Refining a minibinder against a DsrE/DsrF-like protein

The binder covers a mixed surface on a DsrE/DsrF-like family protein from Psittacicella, where aromatic rings and leucines lie beside polar loops and a few acidic side chains. All structures and effects on binding described here come from a computer model's assessment of the interface, and none is measured.

Target sequence: MKLFIFRHSALSFQIQENLLRLEVYIQSLIASGQEPKEKVLVFVENLALPLVINQNVLEFSHQVRLVALKFQELIRKYNIEMICCSRSLLEWGYATEWVVLPEDKIGVHDLFNSEKYNIEQIFV

Starting minibinder, 93 residues: MSERARRAFERLAAELERRAEDDPAARELLDLARRAAEEGGEAADRFMEELKAIHRRNLRLVRRGERPEEILIFDIFDVLDKLESLRGEWRSQ

Predicted complex (target, then binder):
């Protein structure tokens, strides 16, 4: 699987670049007849936390909201597995019930040692 | 401290000055931003930590159903991300 880590602000060049990289890869998988849900893992932490927050619960700037909604729609549309860093939520004071993920997708994961995911490449 | 880092804090101070009249948190941050622009180092680190503290305090208020402070008008995460990219430049010396 390829791991996409989002840790910069929703408005940063790094987030825009990593989102584009994710979209291009998903389209390449579809074009080759592969299922994105079997090949892609997303991890959200630190300053990218607004990307996984329910936009109806917390108010963000219009620009952040648009990026977060686009991101969440991409994940939902292709059934991408996404994990949210629980340590980042605690550090920044976000309640876990504000996150658009079930609790079993909120945690501290050692993705490099996980036999479940078999990570072959990491994008940040 | 580099000129880039100084100018970044000077721009933040100018923005905070426009808001300080109506927002006590903006006034406190203004003092820290000015010190960060003058001194760099620990003053700049303190500005970063104060932004985090204000954000955490505001989220606690929202969790209780209370009104947060208005300082969140600008995108705090984007500010922090930009300043983090400059951190090495204010810790030089």
């Amino acid at each position: 699987m390829k791991l996409f880590i989002f840790r910069h602000s929703a408005l940063s060049f790094q987030i825009q670049e990593n989102l584009l990289r994710l979209e291009v890869y998903i389209q390449s998988l579809i074009a080759s007849g592969q299922e994105p849900k079997e090949k892609v893992l997303v991890f959200v932490e630190n300053l990218a936390l607004p990307l996984v927050i329910n936009q109806n619960v917390l108010e963000f700037s219009h620009q952040v909201r648009l990026v977060a909604l686009k991101f969440q729609e991409l994940i939902r549309k292709y059934n991408i597995e996404m994990i949210c860093c629980s340590r980042s939520l605690l550090e920044w004071g976000y309640a876990t019930e504000w996150v658009v993920l079930p609790e079993d997708k909120i945690g501290v994961h050692d993705l490099f040692n996980s036999e479940k995911y078999n990570i072959e490449q990491i994008f940040v | 401290m580099s000129e880039r880092a100084r100018r970044a804090f000077e721009r933040l101070a100018a923005e905070l000055e426009r808001r300080a009249e109506d927002d006590p948190a903006a006034r406190e941050l203004l003092d820290l931003a000015r010190r960060a622009a003058e001194e760099g180092g620990e003053a700049a680190d303190r500005f970063m930590e104060e932004l985090k503290a204000i954000h955490r305090r505001n989220l606690r208020l929202v969790r209780r159903g209370e009104r947060p402070e208005e300082i969140l008008i600008f995108d705090i995460f984007d500010v922090l991300d930009k300043l983090e990219s400059l951190r090495g430049e204010w810790r030089s010396q």

The binder's third helix lies against target Leu58 and the stretch from Glu91 to Trp98. Its fourth helix reaches target Leu47, Pro50, Trp92 and the loop around Ser9. Each round makes several replacements in the running best, which at first is this starting binder.

Round 1 changes Lys52 to Arg and Phe77 to Glu, and predicted affinity is far lower. The variant has no reliable placement on the target. Lys52 originally rests on target Trp92, while Phe77 sits among target Leu47, Pro50, Trp92 and Tyr94. Arginine preserves lysine's charge, so the likelier problem is a carboxylate in that nonpolar hollow.

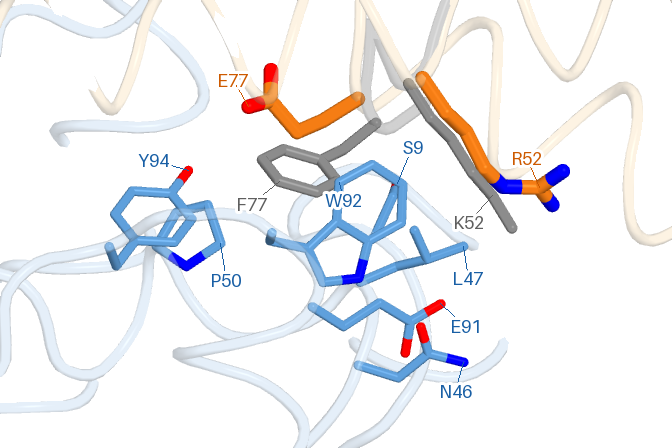
Phe77 to Glu and Lys52 to Arg are overlaid on the earlier pose, with old side chains gray, new ones orange, and target residues including Leu47 and Trp92 blue. These views use one predicted model apiece and draw its polar contacts as dashes; the description keeps to bonds found in a majority of the models.

Round 2 tries His55 to Val, Leu59 to Val and Asp81 to Val. The calculation strongly disfavors the set and finds no convincing complex. Valine cannot reproduce the hydrogen bonds from His55 to target Tyr94 or from Asp81 to target His8 and Ser9. Those losses may matter, but their effect cannot be separated from that of shortening Leu59.

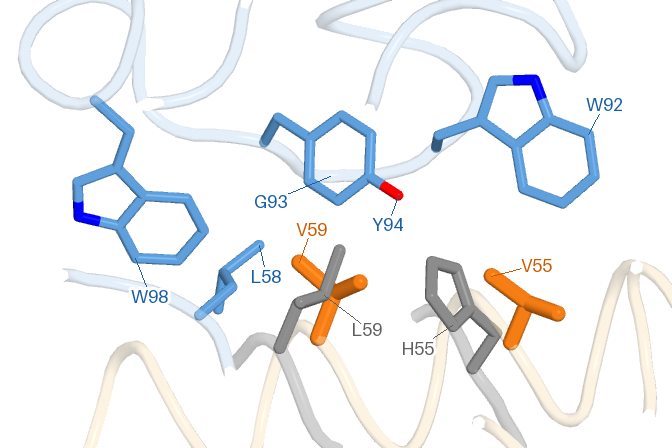
Leu59 to Val and His55 to Val appear beside target Leu58, Trp92, Tyr94 and Trp98.

In round 3, Arg63 to His, Phe77 to Ser and Leu80 to Ile are expected to reduce affinity greatly. The new contacts are uncertain. Histidine is poorly suited to maintain Arg63's salt bridge with target Glu97, serine would leave much of Phe77's space empty, and isoleucine reshapes a contact with target Trp92.

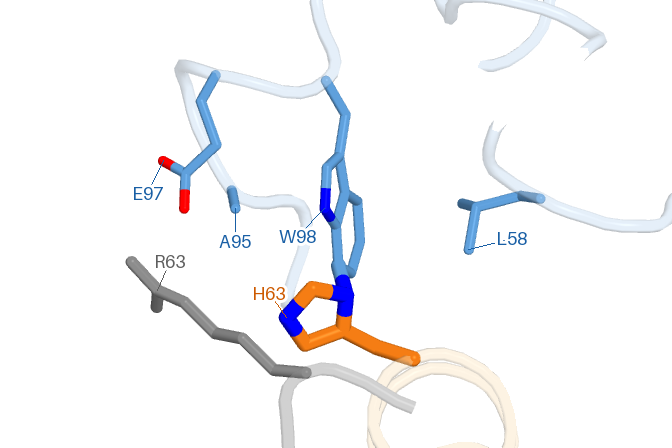
Arg63 to His is shown with target Ala95, Glu97 and Trp98.

Round 4 combines His55 to Trp, Arg63 to Trp and Asp78 to Ala, and is inferior by the score. The original residues make polar links to target Tyr94, Glu97 and Ser9, respectively. Extra aromatic surface apparently does not make up for disturbing them, although the variant cannot be positioned well enough to check.

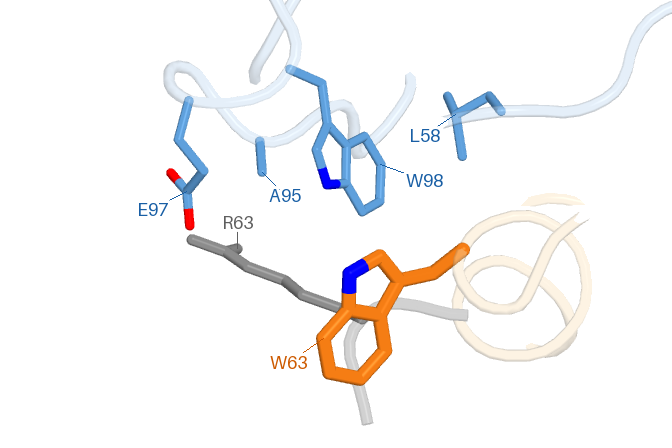
Arg63 to Trp is laid onto the earlier pose near target Glu97 and Trp98.

Round 5 brings Val62 to Phe, Arg63 to Thr and Asp78 to Lys. Predicted affinity is much lower, and the binding geometry is unresolved. Val62 already touches target Leu58 and Trp98, so a ring may crowd them. Threonine gives up the salt bridge to target Glu97, and lysine reverses the charge beside target Ser9.

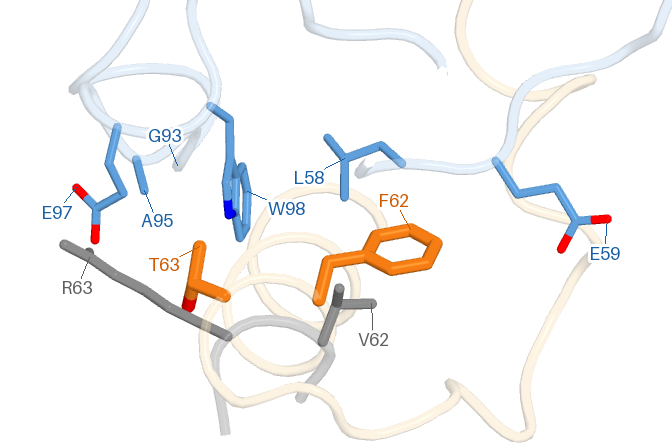
Arg63 to Thr and Val62 to Phe are superimposed on the earlier pose by target Leu58, Glu97 and Trp98.

With Val62 to Met and Phe77 to Trp, round 6 is heavily disfavored by the calculation. No dependable arrangement emerges. Both replacements keep hydrophobic character while adding bulk, one by target Leu58 and the other by target Leu47 and Pro50, which suggests that at least one site is selective about shape.

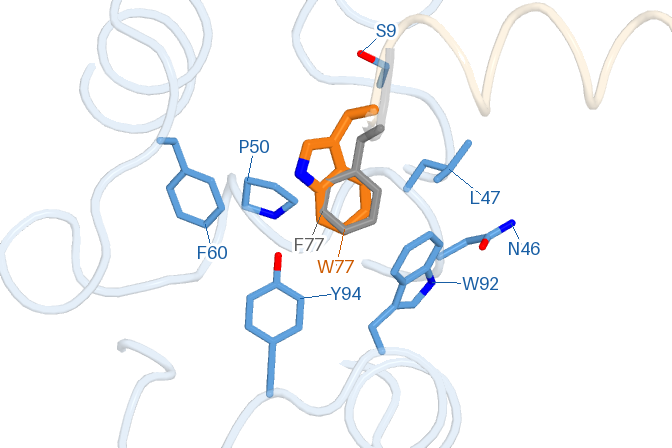
Phe77 to Trp is shown among target Leu47, Pro50, Trp92 and Tyr94.

Round 7 changes Lys52 to Trp, Leu59 to Phe and Val62 to Trp, giving a design far inferior by the score. The old side chains fit along target Trp92, Tyr94, Trp98 and Leu58. Several large rings on one helix face could hold the helix off that surface, though the model offers no trustworthy complex to confirm this.

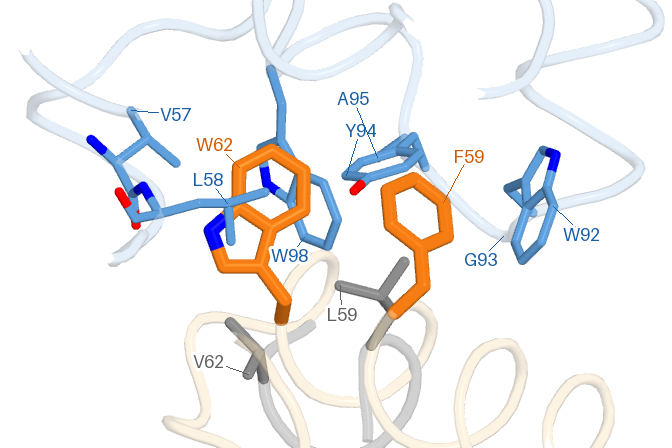
Leu59 to Phe and Val62 to Trp are placed on the earlier pose against target Leu58, Tyr94 and Trp98.

Round 8 introduces Arg56 to Glu, Arg63 to Glu and Asp78 to Glu, which are expected to reduce affinity sharply. The binder's position becomes uncertain. Glutamate cannot donate Arg56's hydrogen bond to the backbone of target Glu91, and at binder position 63 it probably turns attraction to target Glu97 into repulsion.

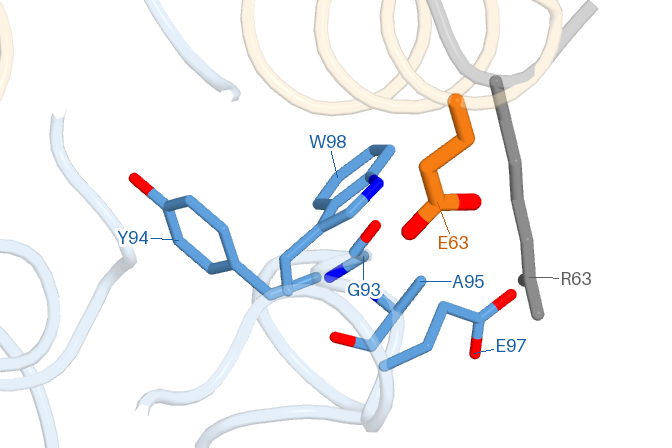
Arg63 to Glu is overlaid on the earlier pose beside target Ala95, Glu97 and Trp98.

Round 9 tries Glu84 to Met and Gly88 to Glu, and predicted affinity is higher. Neither old residue holds a steady contact, but Met84 now lies against target Leu47, a sensible partner for a flexible nonpolar chain. Glu88 stays free of the target and might stabilize its helix better than glycine, so the credit cannot be assigned to either alone.

Elsewhere, binder Arg56 gains packing with target Glu91 and Gly93, Phe77 loosens from target Pro50 and Tyr94, and Asp78 loses its hydrogen bond to target Ser9. Both replacements are carried forward in the new running best.

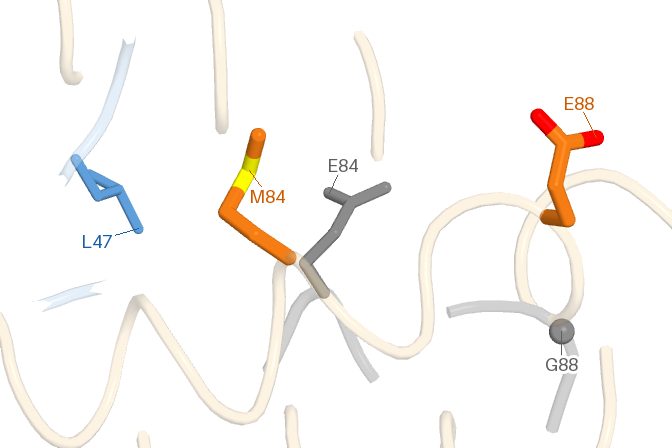
Glu84 to Met and Gly88 to Glu are shown with target Leu47.

Round 10 pairs Lys52 to Arg with Asp78 to Thr and is far inferior by the score. In the running best, Lys52 forms a salt bridge with target Glu91 and leans on Trp92, while Asp78 touches target Leu11. The variant cannot be placed reliably, and the old contacts do not explain so large a drop.

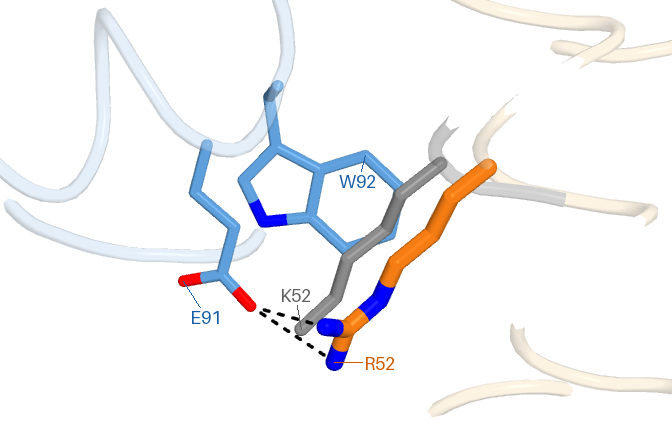
Lys52 to Arg appears next to target Glu91 and Trp92.

Leu59 to Trp, Arg63 to Met and Asp78 to Asn make up round 11, which the calculation strongly disfavors. The new interface is undetermined. Tryptophan may be too large for Leu59's place among target Leu58, Gly93, Tyr94 and Trp98. The other replacements remove charges, including the one paired with target Glu97.

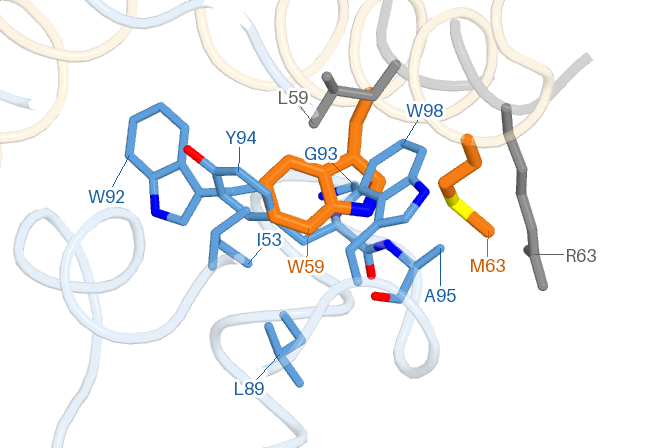
Leu59 to Trp and Arg63 to Met are laid onto the earlier pose near target Gly93, Tyr94 and Trp98.

Round 12 changes Phe77 to Arg, Asp78 to Asn and Asp81 to Glu. Predicted affinity is far lower, with no settled binding mode. Phe77 only grazes target Ser9 and Pro50 in the running best, but arginine would still bring charge into a largely nonpolar area. Lengthening Asp81 may also misalign its hydrogen bond to the backbone of target Ser9.

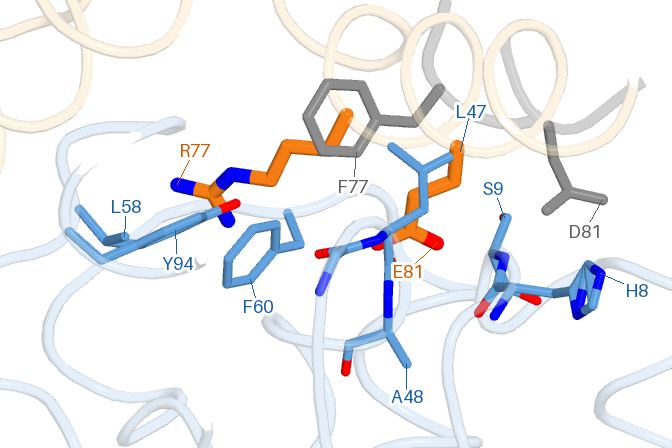
Asp81 to Glu and Phe77 to Arg are superimposed on the earlier pose with target His8, Ser9, Leu47 and Tyr94.

In round 13, Lys52 to Asp, Leu59 to Ile and Asp81 to Gln are expected to reduce affinity greatly. Asp52 loses lysine's contacts with target Glu91 and Trp92, plausibly because like charges repel. Ile59 keeps most of leucine's partners but leaves target Gly93, and Gln81 hydrogen bonds to target Ser9 without packing against His8. Binder Arg56 and Arg63 gain hydrogen bonds to the target backbone, but Arg63 parts from target Glu97. The lost salt bridges may outweigh the gains.

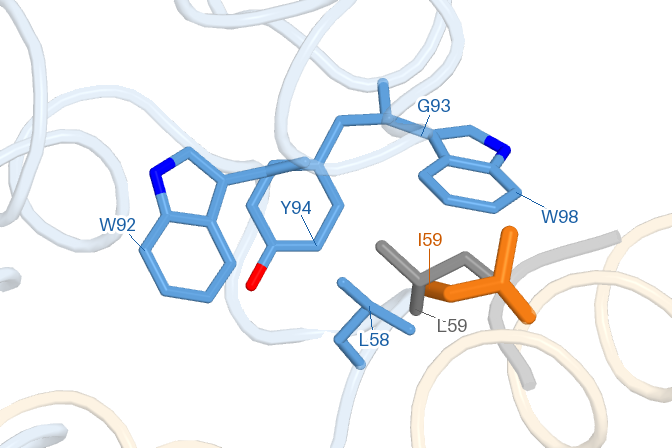
Leu59 to Ile is shown among target Leu58, Gly93, Tyr94 and Trp98.

Round 14 combines Leu59 to Ala, Arg63 to Asp and Phe77 to Ile, and is much inferior by the score. Without a credible complex, only the old contacts offer guidance. Alanine probably falls short of target Tyr94 and Trp98, aspartate would face the like charge of target Glu97, and isoleucine removes the ring near target Pro50.

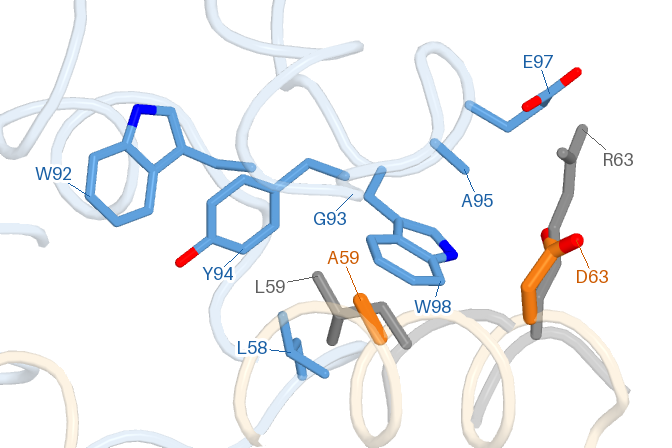
Leu59 to Ala and Arg63 to Asp appear with target Tyr94, Glu97 and Trp98.

Round 15 brings Arg67 to Lys, Phe77 to Ile and Met84 to Arg. The calculation disfavors it by a wide margin and leaves its placement in doubt. Arg67 lies in a binder loop with no lasting target contact, so suspicion falls on the altered shape at position 77 and the charge introduced where Met84 meets target Leu47.

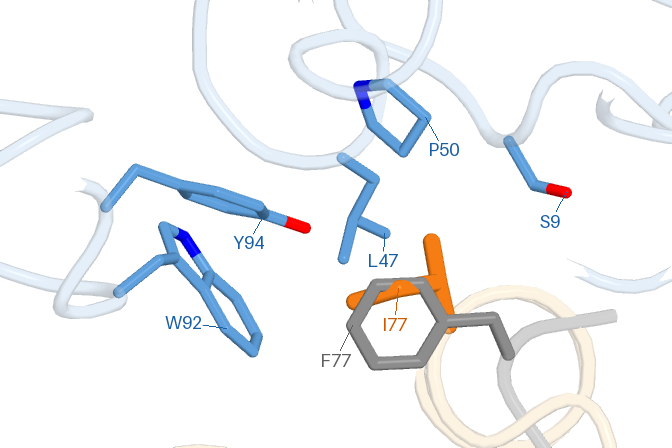
Phe77 to Ile is shown beside target Leu47, Pro50, Trp92 and Tyr94.

Round 16 introduces Leu59 to Val, Phe74 to Glu and Asp81 to Gln, which together are expected to enhance affinity. Val59 lets go of target Leu58 but keeps Gly93, Tyr94 and Trp98. Where Phe74 merely brushes target Glu59, Glu74 rests against target Ser61, a suitable polar neighbor. Gln81 preserves aspartate's packing with target His8 and Ser9 and its bond to the Ser9 backbone, and the longer chain also reaches target Leu47.

The binder shifts as well. Its His55, Arg63 and Asp75 gain hydrogen bonds to target Tyr94, the Gly93 backbone and Ser61, respectively, while His55 gives up some other contacts and Lys52 loses its salt bridge. This variant becomes the running best. Val59 and Gln81 each appear in an earlier disfavored set, a reminder that a group's outcome is no verdict on each member.

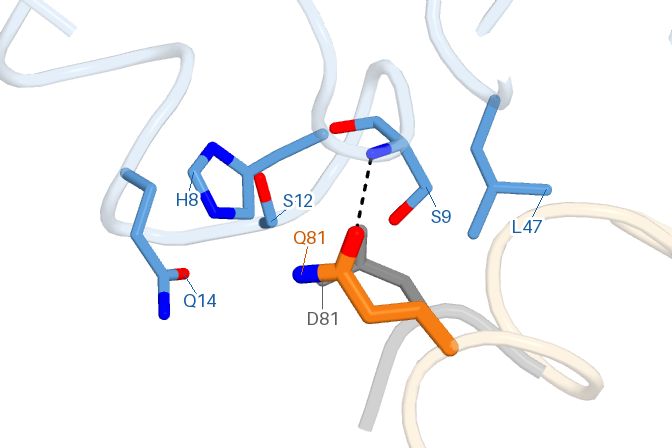
Asp81 to Gln is shown with target His8, Ser9 and Leu47.

Round 17 tries Val59 to Leu, Arg63 to Phe and Phe77 to Leu, and predicted affinity is much lower. Leu59 loses valine's contact with target Trp98, as does binder Val62. Phe63 finds target Val57, Leu58 and Trp98 but cannot make arginine's hydrogen bond to the Gly93 backbone. Leu77 only skims the hollow that Phe77 fills in the running best. The new nonpolar contacts seem insufficient to offset these losses.

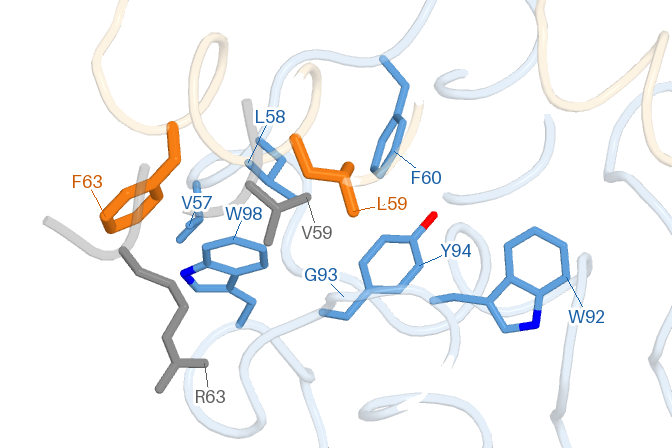
Val59 to Leu and Arg63 to Phe appear among target Val57, Leu58, Gly93 and Trp98.

Round 18 changes Val59 to Thr and Gln81 to Phe, leaving a design far inferior by the score and with no clear docking position. Threonine would put a hydroxyl where valine meets target Tyr94 and Trp98. Phenylalanine cannot supply glutamine's hydrogen bond to the backbone of target Ser9. Either mismatch could be responsible.

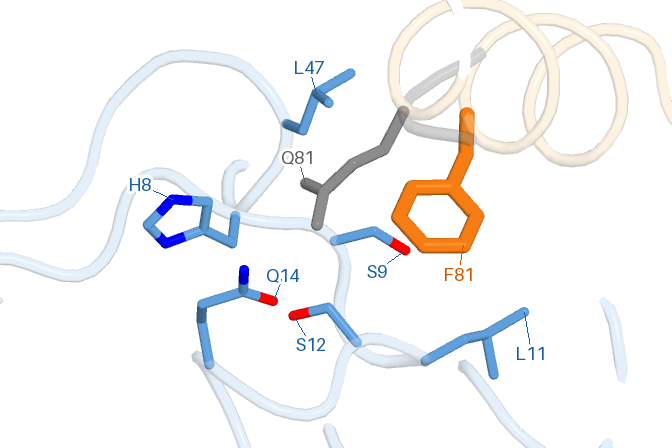
Gln81 to Phe is shown near target His8, Ser9 and Leu47.

The best design overall comes from round 16 and carries Leu59 to Val, Phe74 to Glu, Asp81 to Gln, Glu84 to Met and Gly88 to Glu. Its predicted affinity is far higher than that of the start, and its interface is modelled with moderate confidence.

Final sequence: MSERARRAFERLAAELERRAEDDPAARELLDLARRAAEEGGEAADRFMEELKAIHRRNVRLVRRGERPEEILIEDIFDVLQKLMSLREEWRSQ

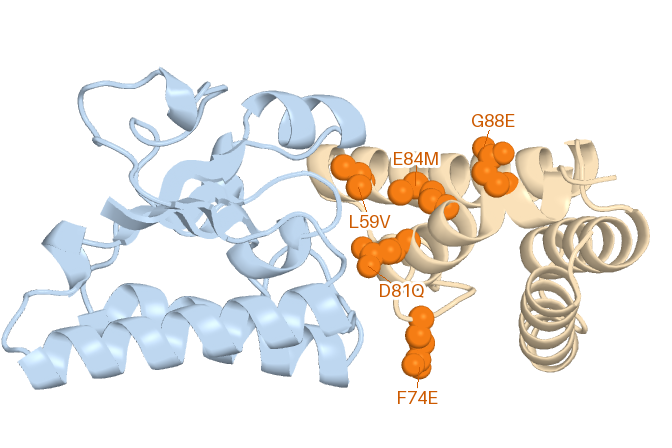
The whole final complex shows the target in pale blue and the binder in pale orange, with side chains that differ from the start as orange spheres.

Against this target, the predictions favor a phenylalanine at binder position 77, seated among target Leu47, Pro50, Trp92 and Tyr94, with binder Lys52, His55, Arg56 and Leu80 gathered around target Trp92. Near target Trp98 they favor compact nonpolar side chains at binder positions 59 and 62, and an arginine at 63 that can both pack and donate hydrogen bonds. The target's Ser9 loop is matched by polar partners, Asp78 and Gln81, and its Ser61 by Glu74 and Asp75. Binder Met84 and Glu88 are favored as a pair, though neither holds a steady contact in the final model.

The predictions argue against large rings at binder positions 59 and 62, acidic residues facing target Glu91 and Glu97, and nonpolar residues at binder position 81. Every set that replaces Phe77, Arg63 or Asp78 is disfavored. None of those replacements is tested alone, but their repeated association with lower predicted affinity makes these the first residues to preserve.